# A nanobody against a charged helical face of prefoldin

A surface rich in carboxylates is awkward to bind: each one that is buried gives up water and needs a polar partner in return. This site on prefoldin subunit alpha, from an unclassified Cenarchaeum, mixes such groups with arginines and exposed hydrophobic side chains, mostly on helices. All structures and affinity changes described here are computed, and none has been measured.

Target: MSEDASLQYERMHLDKILAGINVQERGTRLDITTANNSIKSLTAIKNGESLSSIVALGGPVMAKASIQTDSTVLTAVGKGVIIEMDIETAINYLEKYLAEQNANLNKITSDQRTIINRMEAIDEYFARANMPKEPPPGN

Starting nanobody: DVQLVESGGGLVQPGGSLRLSCAASESIFRLSTMAWYRQGPGEQRELVAVINTSGKTRYADSVKGRFTISRDNAKNMVYLLMSNLRPEDTAVYYCNRIRRGPWGQGTQVTVSS

The predicted pose of the binder on its target:
Amino acid sequence: MSEDASLQYERMHLDKILAGINVQERGTRLDITTANNSIKSLTAIKNGESLSSIVALGGPVMAKASIQTDSTVLTAVGKGVIIEMDIETAINYLEKYLAEQNANLNKITSDQRTIINRMEAIDEYFARANMPKEPPPGN
Amino acid sequence: DVQLVESGGGLVQPGGSLRLSCAASESIFRLSTMAWYRQGPGEQRELVAVINTSGKTRYADSVKGRFTISRDNAKNMVYLLMSNLRPEDTAVYYCNRIRRGPWGQGTQVTVSS
Repeated sequence: MSEDASLQYERMHLDKILAGINVQERGTRLDITTANNSIKSLTAIKNGESLSSIVALGGPVMAKASIQTDSTVLTAVGKGVIIEMDIETAINYLEKYLAEQNANLNKITSDQRTIINRMEAIDEYFARANMPKEPPPGN
Repeated sequence: DVQLVESGGGLVQPGGSLRLSCAASESIFRLSTMAWYRQGPGEQRELVAVINTSGKTRYADSVKGRFTISRDNAKNMVYLLMSNLRPEDTAVYYCNRIRRGPWGQGTQVTVSS
């Protein structure tokens, strides 16, 4: 009916969109953190450090494992594709992946700012409209 | 599942001070303009103060210079520092986002000699 009702509806809609974008942001940040940790591990292997790990063998059973400095790695590159790479190639792949994810994160945070700015403009409109004012001084 | 909890109210004499606190869940607090409202006996709930995500504030004329809203994003907290309290400030105080329900229980502030 009113322009106020239209703004209220828009505000609610933007809130739902923002919630979805916040989930995307958290996922992208986790991907970045995970890739950085992988680069640290691969760099340690390249520099001659032997990494120890625990691997699942199935059900409740795990085994100790170590990673040798001259090994290759298997890299999941999307769509179920796994490629065998030497350590240096895997690091280079991850660095390019990080650049892409950081660019994606920048777009996500830019979209967040745009939505927040519009939501705050609507909030400011209603705050001005609903803020009680003292009456003017009497005659 | 309580997502807004107001506290810090009480009985004070005119001229006194109180600091109200609002604990909000991260889902409510993050990236939201926050506000304090109050409702006196038999009155409608009215907006008292707002603070946006960058820390910019706006106040009702009746409380300007006496009340200060602030936020702590690390703790998901909003505060209202009330100074030079008057009997007219007697109300249940609520925090929330702008024009959003549901409401918390609120915290009672009573200014009486």

Numbering runs sequentially along each chain, without an antibody scheme. Swapped residues belong to the nanobody, and the residues they touch belong to the target. Each variant is built on and compared with the template, the best design so far.

## CDR1 and CDR2 along the acidic helix

Asn52→Phe/Arg58→His changes two CDR2 residues. Asn52 rests against Glu120, while Arg58 forms a salt bridge with Glu124 and lies against Ala127, Met131 and the like-charged Arg128. Expected affinity is about the same, and the template stays. Phe52 spreads over Glu120, Asp123 and Glu124, and His58 hydrogen-bonds to Glu124. The nanobody's Lys56 also pairs with Glu124, perhaps compensating for the arginine.

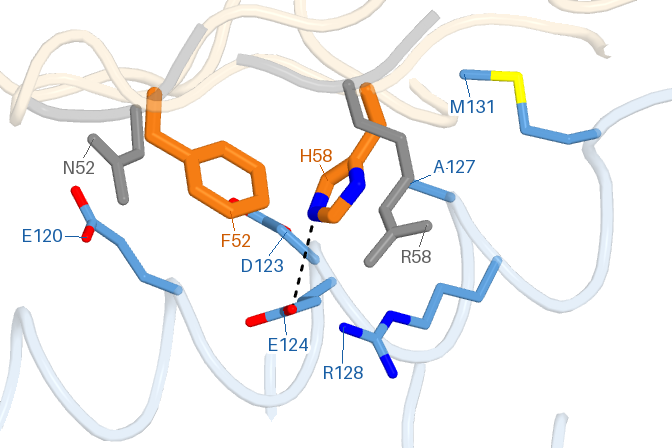
Asn52→Phe/Arg58→His near target Glu120, Glu124 and Arg128, with old side chains gray, new ones orange and target residues blue. These views use one predicted model apiece and draw its polar contacts as dashes; the text follows the consensus of the predictions, so the two can differ.

Thr33→Lys replaces a CDR1 residue that hydrogen-bonds to Asp123 and sits against it. The swap is expected to reduce affinity and is dropped. No reliable binding mode emerges. Lysine complements the charge, but it is probably too long for such a close contact.

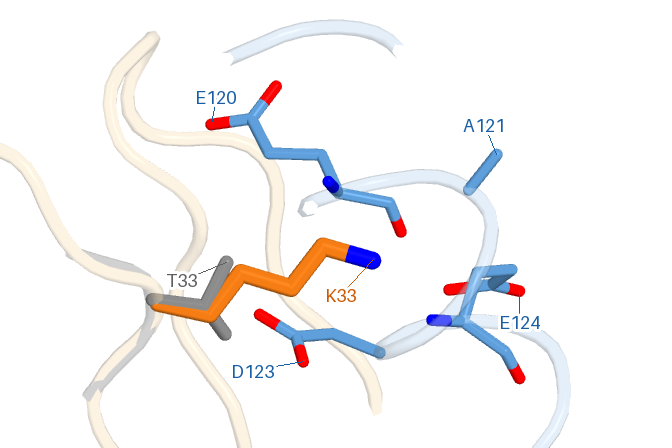
Thr33→Lys overlaid on the template's pose, near target Glu120, Asp123 and Glu124.

Next door, Ser32→Gly removes a side chain with no consistent partner. This is expected to enhance affinity, and the variant becomes the template. Gly32 only brushes Asp123, but its CDR1 neighbors rearrange: Phe29 meets Ile116, Arg30 meets Asn22, and Leu31 leaves Leu18. Glycine's backbone freedom may let the loop settle more favorably.

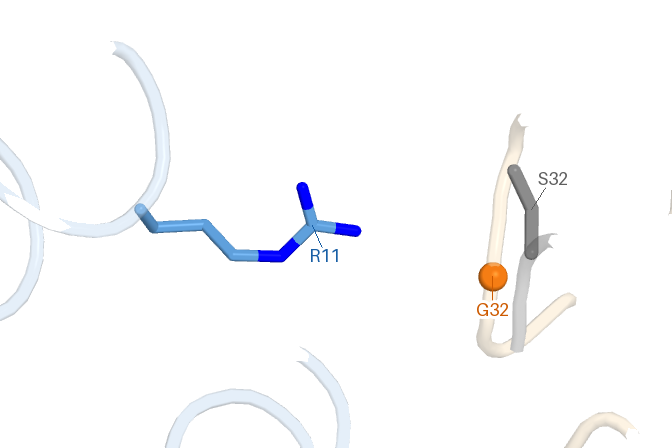
Ser32→Gly, shown with target Arg11.

## Around Glu120, Asp123 and Glu124

Leu31→Val/Asn52→Thr/Arg58→Lys/Arg97→His involves all three loops. In the template, Leu31's backbone hydrogen-bonds to Arg11, Asn52 meets Glu120, Arg58 pairs with Glu124, and Arg97 grazes Asp15. The set is expected to reduce affinity sharply and is discarded. The nanobody cannot be placed with confidence, and the loss cannot be assigned to any one swap.

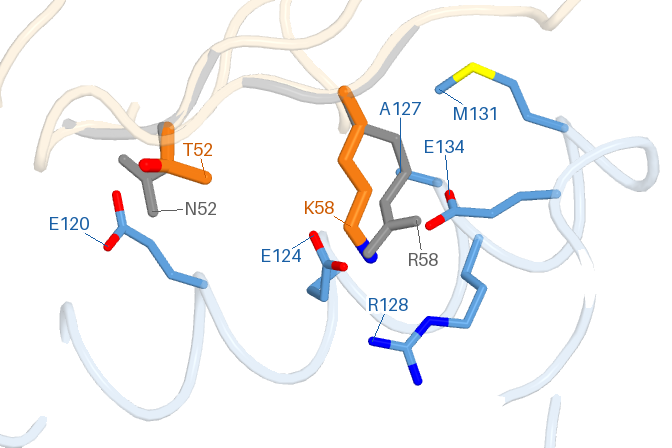
The Asn52→Thr/Arg58→Lys swaps overlaid on the template's pose, near target Glu120, Glu124 and Arg128.

In Gly32→Asn/Val50→Ile/Asn52→Pro/Tyr59→Trp, the outgoing Val50 lies against Ala127 and Met131, and Asn52 against Glu120. Gly32 and Tyr59 skim Asp123 and Met131, respectively. Here too a large reduction in affinity is expected, so the template stands. The binding geometry is uncertain. Losing glycine, adding proline and enlarging two side chains could each disturb the fit.

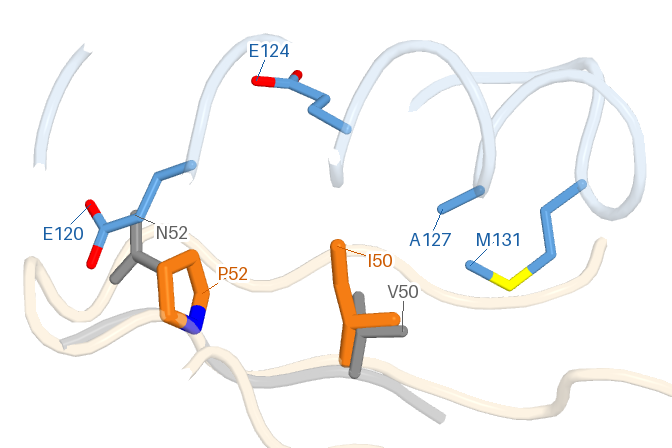
The Val50→Ile/Asn52→Pro swaps near target Glu120, Ala127 and Met131.

Arg58→Gln/Arg97→Gly removes two positive charges, one paired with Glu124 and one at the edge of Asp15. Affinity is expected to hold roughly steady, and neither swap is kept. Gln58 touches its surroundings only lightly, and Gly97 has no lasting partner. The nanobody's Lys56 again picks up Glu124, which may explain the tolerance.

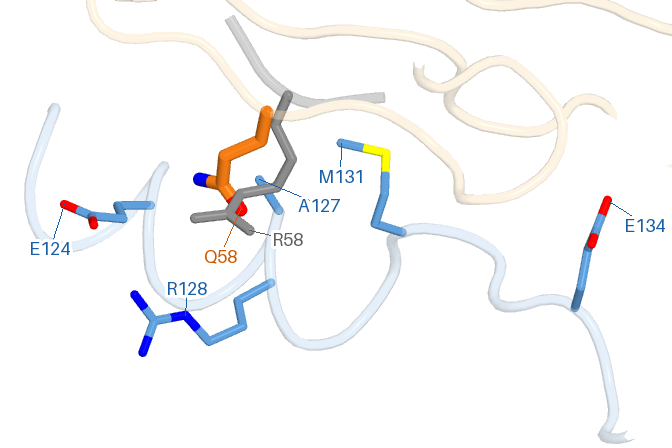
Arg58→Gln near target Glu124, Ala127, Arg128 and Met131.

Thr33→Ser trims a methyl group from a residue that now hydrogen-bonds to Asp123 through both backbone and side chain. Little change in affinity is expected, and threonine stays for now. Serine preserves these interactions, so the methyl appears dispensable.

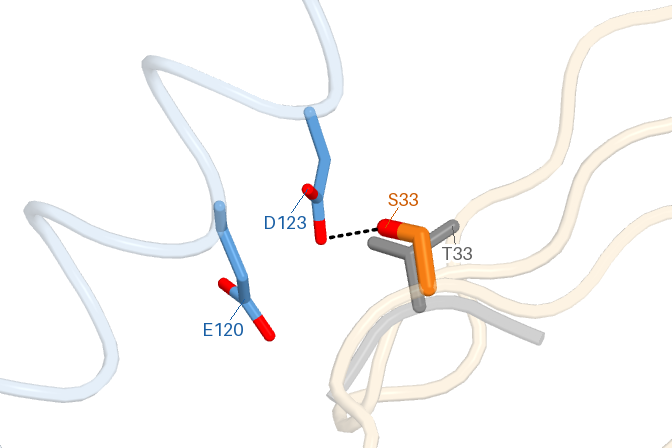
Thr33→Ser beside target Glu120 and Asp123.

Arg58→Gln on its own takes away the arginine that sits between Glu124 and Arg128. The expected effect on affinity is neutral, leaving the template unchanged. On the nanobody, Lys56 takes over Glu124 while Arg100 loses its salt bridge to Asp15. Arg58 may contribute little overall because repulsion from the target's Arg128 offsets some of its attraction.

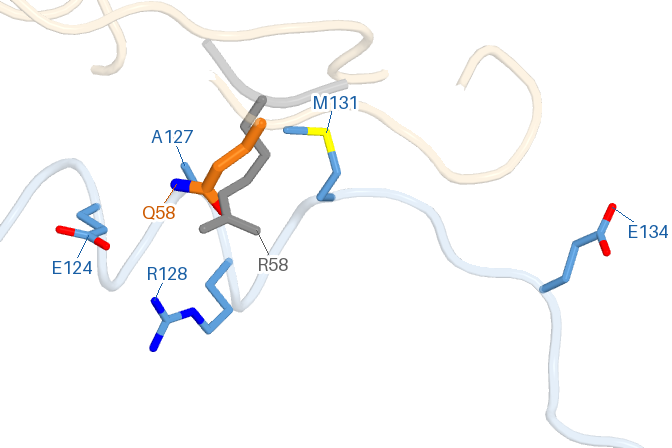
The single Arg58→Gln swap near target Glu124, Arg128 and Met131.

Asn52→Thr, also alone, alters the residue resting on Glu120. It is expected to reduce affinity and is set aside. No dependable placement is found. Bulk seems an unlikely cause, since phenylalanine was tolerated here alongside His58. Threonine's branching close to the backbone may suit the loop poorly.

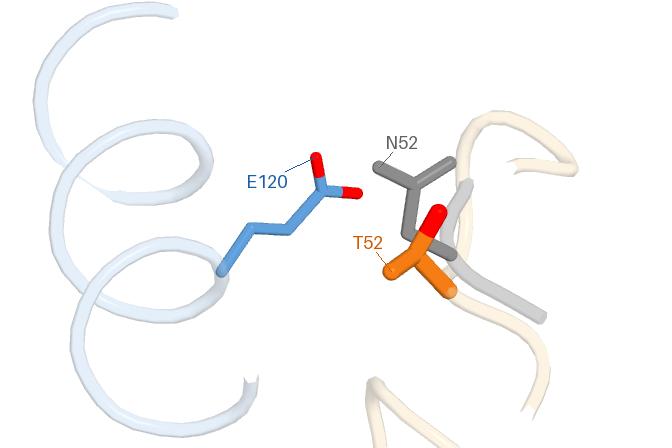
Asn52→Thr beside target Glu120.

## The flanks, from Asp15 to Asn130

Arg30→Leu/Arg99→Met replaces two charged side chains with hydrophobic ones. Arg30 lies against Asn22, while Arg99 hydrogen-bonds to Gln8 and leans on Phe126. The pair is expected to enhance affinity and is carried forward. Leu30 touches both Leu18 and Asn22, and Met99 lies against Phe126 and Asn130. The nanobody's Ile98 also reaches Phe126, although its Leu47 and Arg58 slip off Ala127. Better nonpolar packing is a plausible reason, but the two contributions cannot be separated.

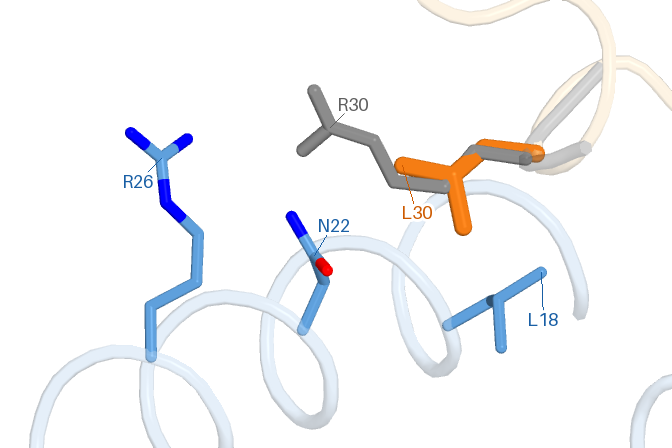
Arg30→Leu near target Leu18, Asn22 and Arg26.

Thr33→His/Ile98→Gly/Met99→Ser/Arg100→Tyr changes the hydrogen-bond partner of Asp123, two residues lying on Phe126, and an arginine paired with Asp15. Affinity is expected to fall steeply, and the variant is abandoned. There is no trustworthy model of its contacts. Stripping hydrophobic cover, crowding Asp123 and losing the salt bridge could all contribute.

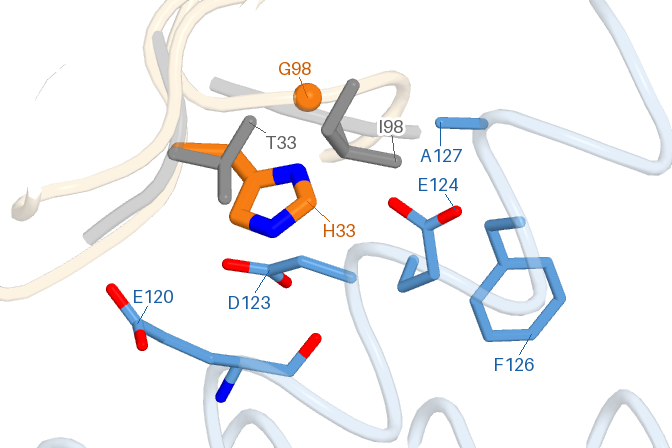
The Thr33→His/Ile98→Gly swaps overlaid on the template's pose, near target Asp123, Phe126 and Ala127.

With Ser54→Trp/Arg58→Ile/Arg97→Asn/Arg100→Tyr, the nanobody gives up light contacts from Ser54 to Glu120 and Arg97 to Asp15, plus the salt bridges from Arg58 to Glu124 and Arg100 to Asp15. This is expected to reduce affinity greatly, and the template is retained. The docking is unresolved. Arginines 58 and 97 were dispensable together earlier, so the cause may be these particular replacements, the tryptophan or the further loss of Arg100.

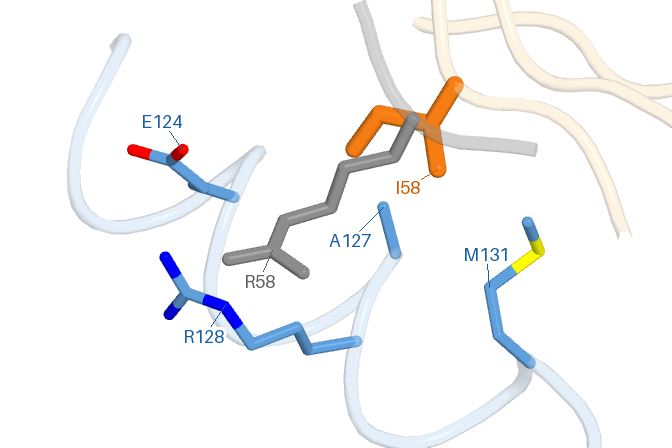
Arg58→Ile near target Glu124, Ala127, Arg128 and Met131.

## Along the helix from Ile116 to Ala127

Phe29→Asn exchanges a ring lying on Ile116 for a small amide. Expected affinity hardly moves, and the swap is not adopted. Asn29 finds no regular partner, suggesting that this hydrophobic contact is peripheral.

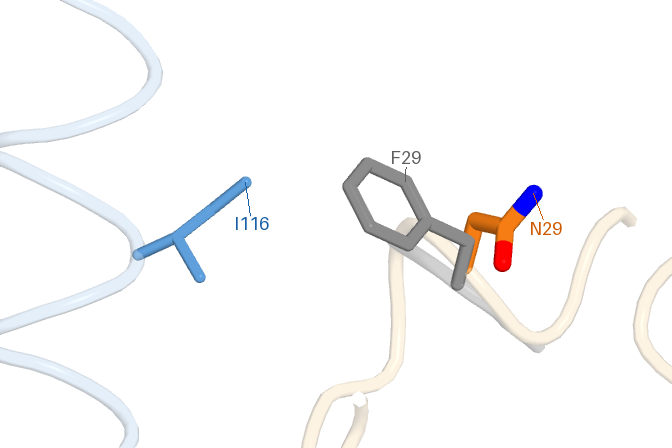
Phe29→Asn beside target Ile116.

Phe29→Tyr/Thr33→Ser/Thr53→Asn/Ser54→Arg changes the residues facing Ile116, Asp123 and Glu120. Thr53 hydrogen-bonds to Glu120 through backbone and side chain, whereas Ser54 only grazes it. The combination is expected to enhance affinity and becomes the template. Tyr29 stays on Ile116, Ser33 keeps the backbone bond to Asp123, and Asn53 preserves the bonding to Glu120. Elsewhere on the nanobody, Lys56 pairs with Glu124, Leu47 trades Asn130 for Ala127, and Met99 leaves Phe126. Arg54 has no stable partner, though its charge might help near the acidic helix. The contacts do not single out a cause.

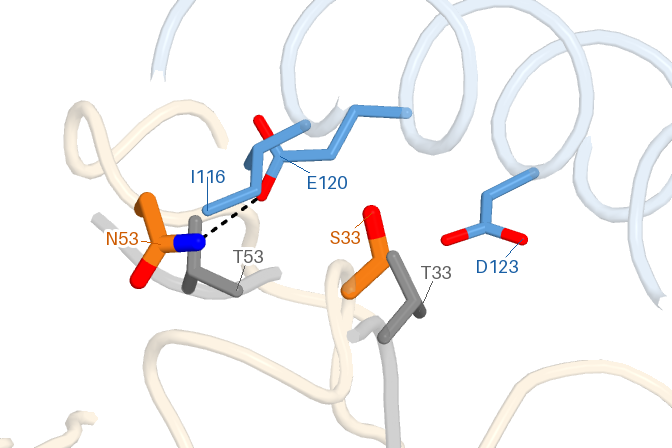
The Thr33→Ser/Thr53→Asn swaps near target Ile116, Glu120 and Asp123.

Ile98→Tyr enlarges a CDR3 residue nestled against Asp123, Phe126 and Ala127. A large reduction in affinity is expected, so isoleucine stays. No convincing complex is obtained, probably because the longer, rigid ring cannot fit against the helix.

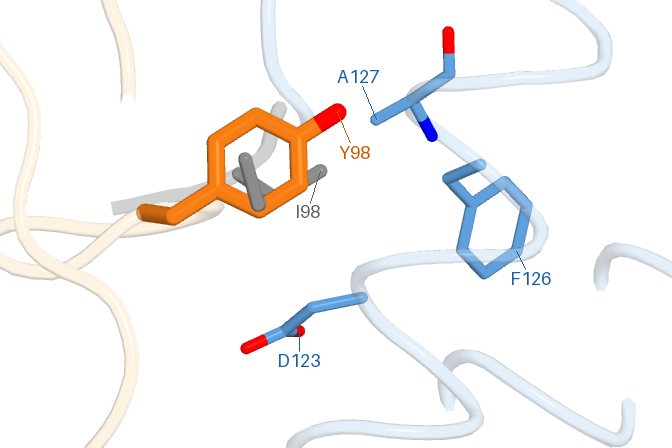
Ile98→Tyr near target Asp123, Phe126 and Ala127.

## The whole interface

The best design carries Phe29→Tyr/Arg30→Leu/Ser32→Gly/Thr33→Ser/Thr53→Asn/Ser54→Arg/Arg99→Met. It is expected to bind far more tightly than the starting nanobody, although its modelled interface is only moderately certain.

Final nanobody: DVQLVESGGGLVQPGGSLRLSCAASESIYLLGSMAWYRQGPGEQRELVAVINNRGKTRYADSVKGRFTISRDNAKNMVYLLMSNLRPEDTAVYYCNRIMRGPWGQGTQVTVSS

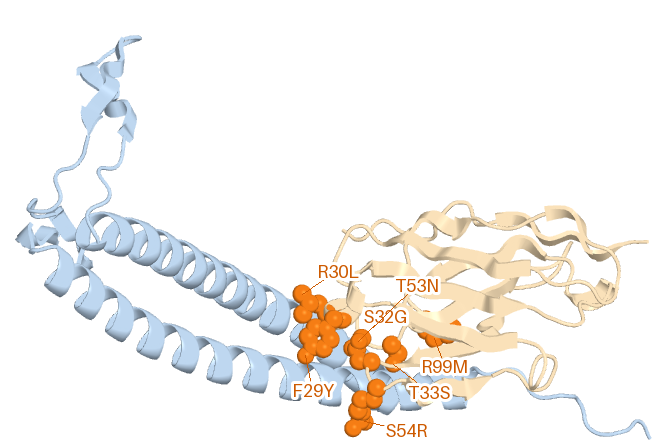
The final complex, with the target pale blue, the nanobody pale orange and side chains that differ from the start as orange spheres.

## What this target wants

The predictions favor compact polar residues against the acidic helix: serine or threonine at nanobody position 33 for Asp123, and asparagine or threonine at 53 for Glu120. Nearby, they favor asparagine at 52, glycine at 32 and a compact aliphatic residue, isoleucine, at 98. The target's Glu124 draws a positive partner, which either Lys56 or Arg58 can supply.

On the flanks, leucine at 30 and methionine at 99 are favored as a pair, while position 29 is forgiving. The nanobody's Arg97 and Arg100 pair with the target's Asp15, and framework residues Leu47, Ala60 and Asp61 hold the target loop from Met131 to Glu134. Neither Arg100 nor these framework residues were swapped alone, so their importance is inferred from contacts.

The clearest things to avoid are lysine at 33, threonine at 52 and tyrosine at 98. Here, a complementary charge or a larger ring appears useful only where there is room for it.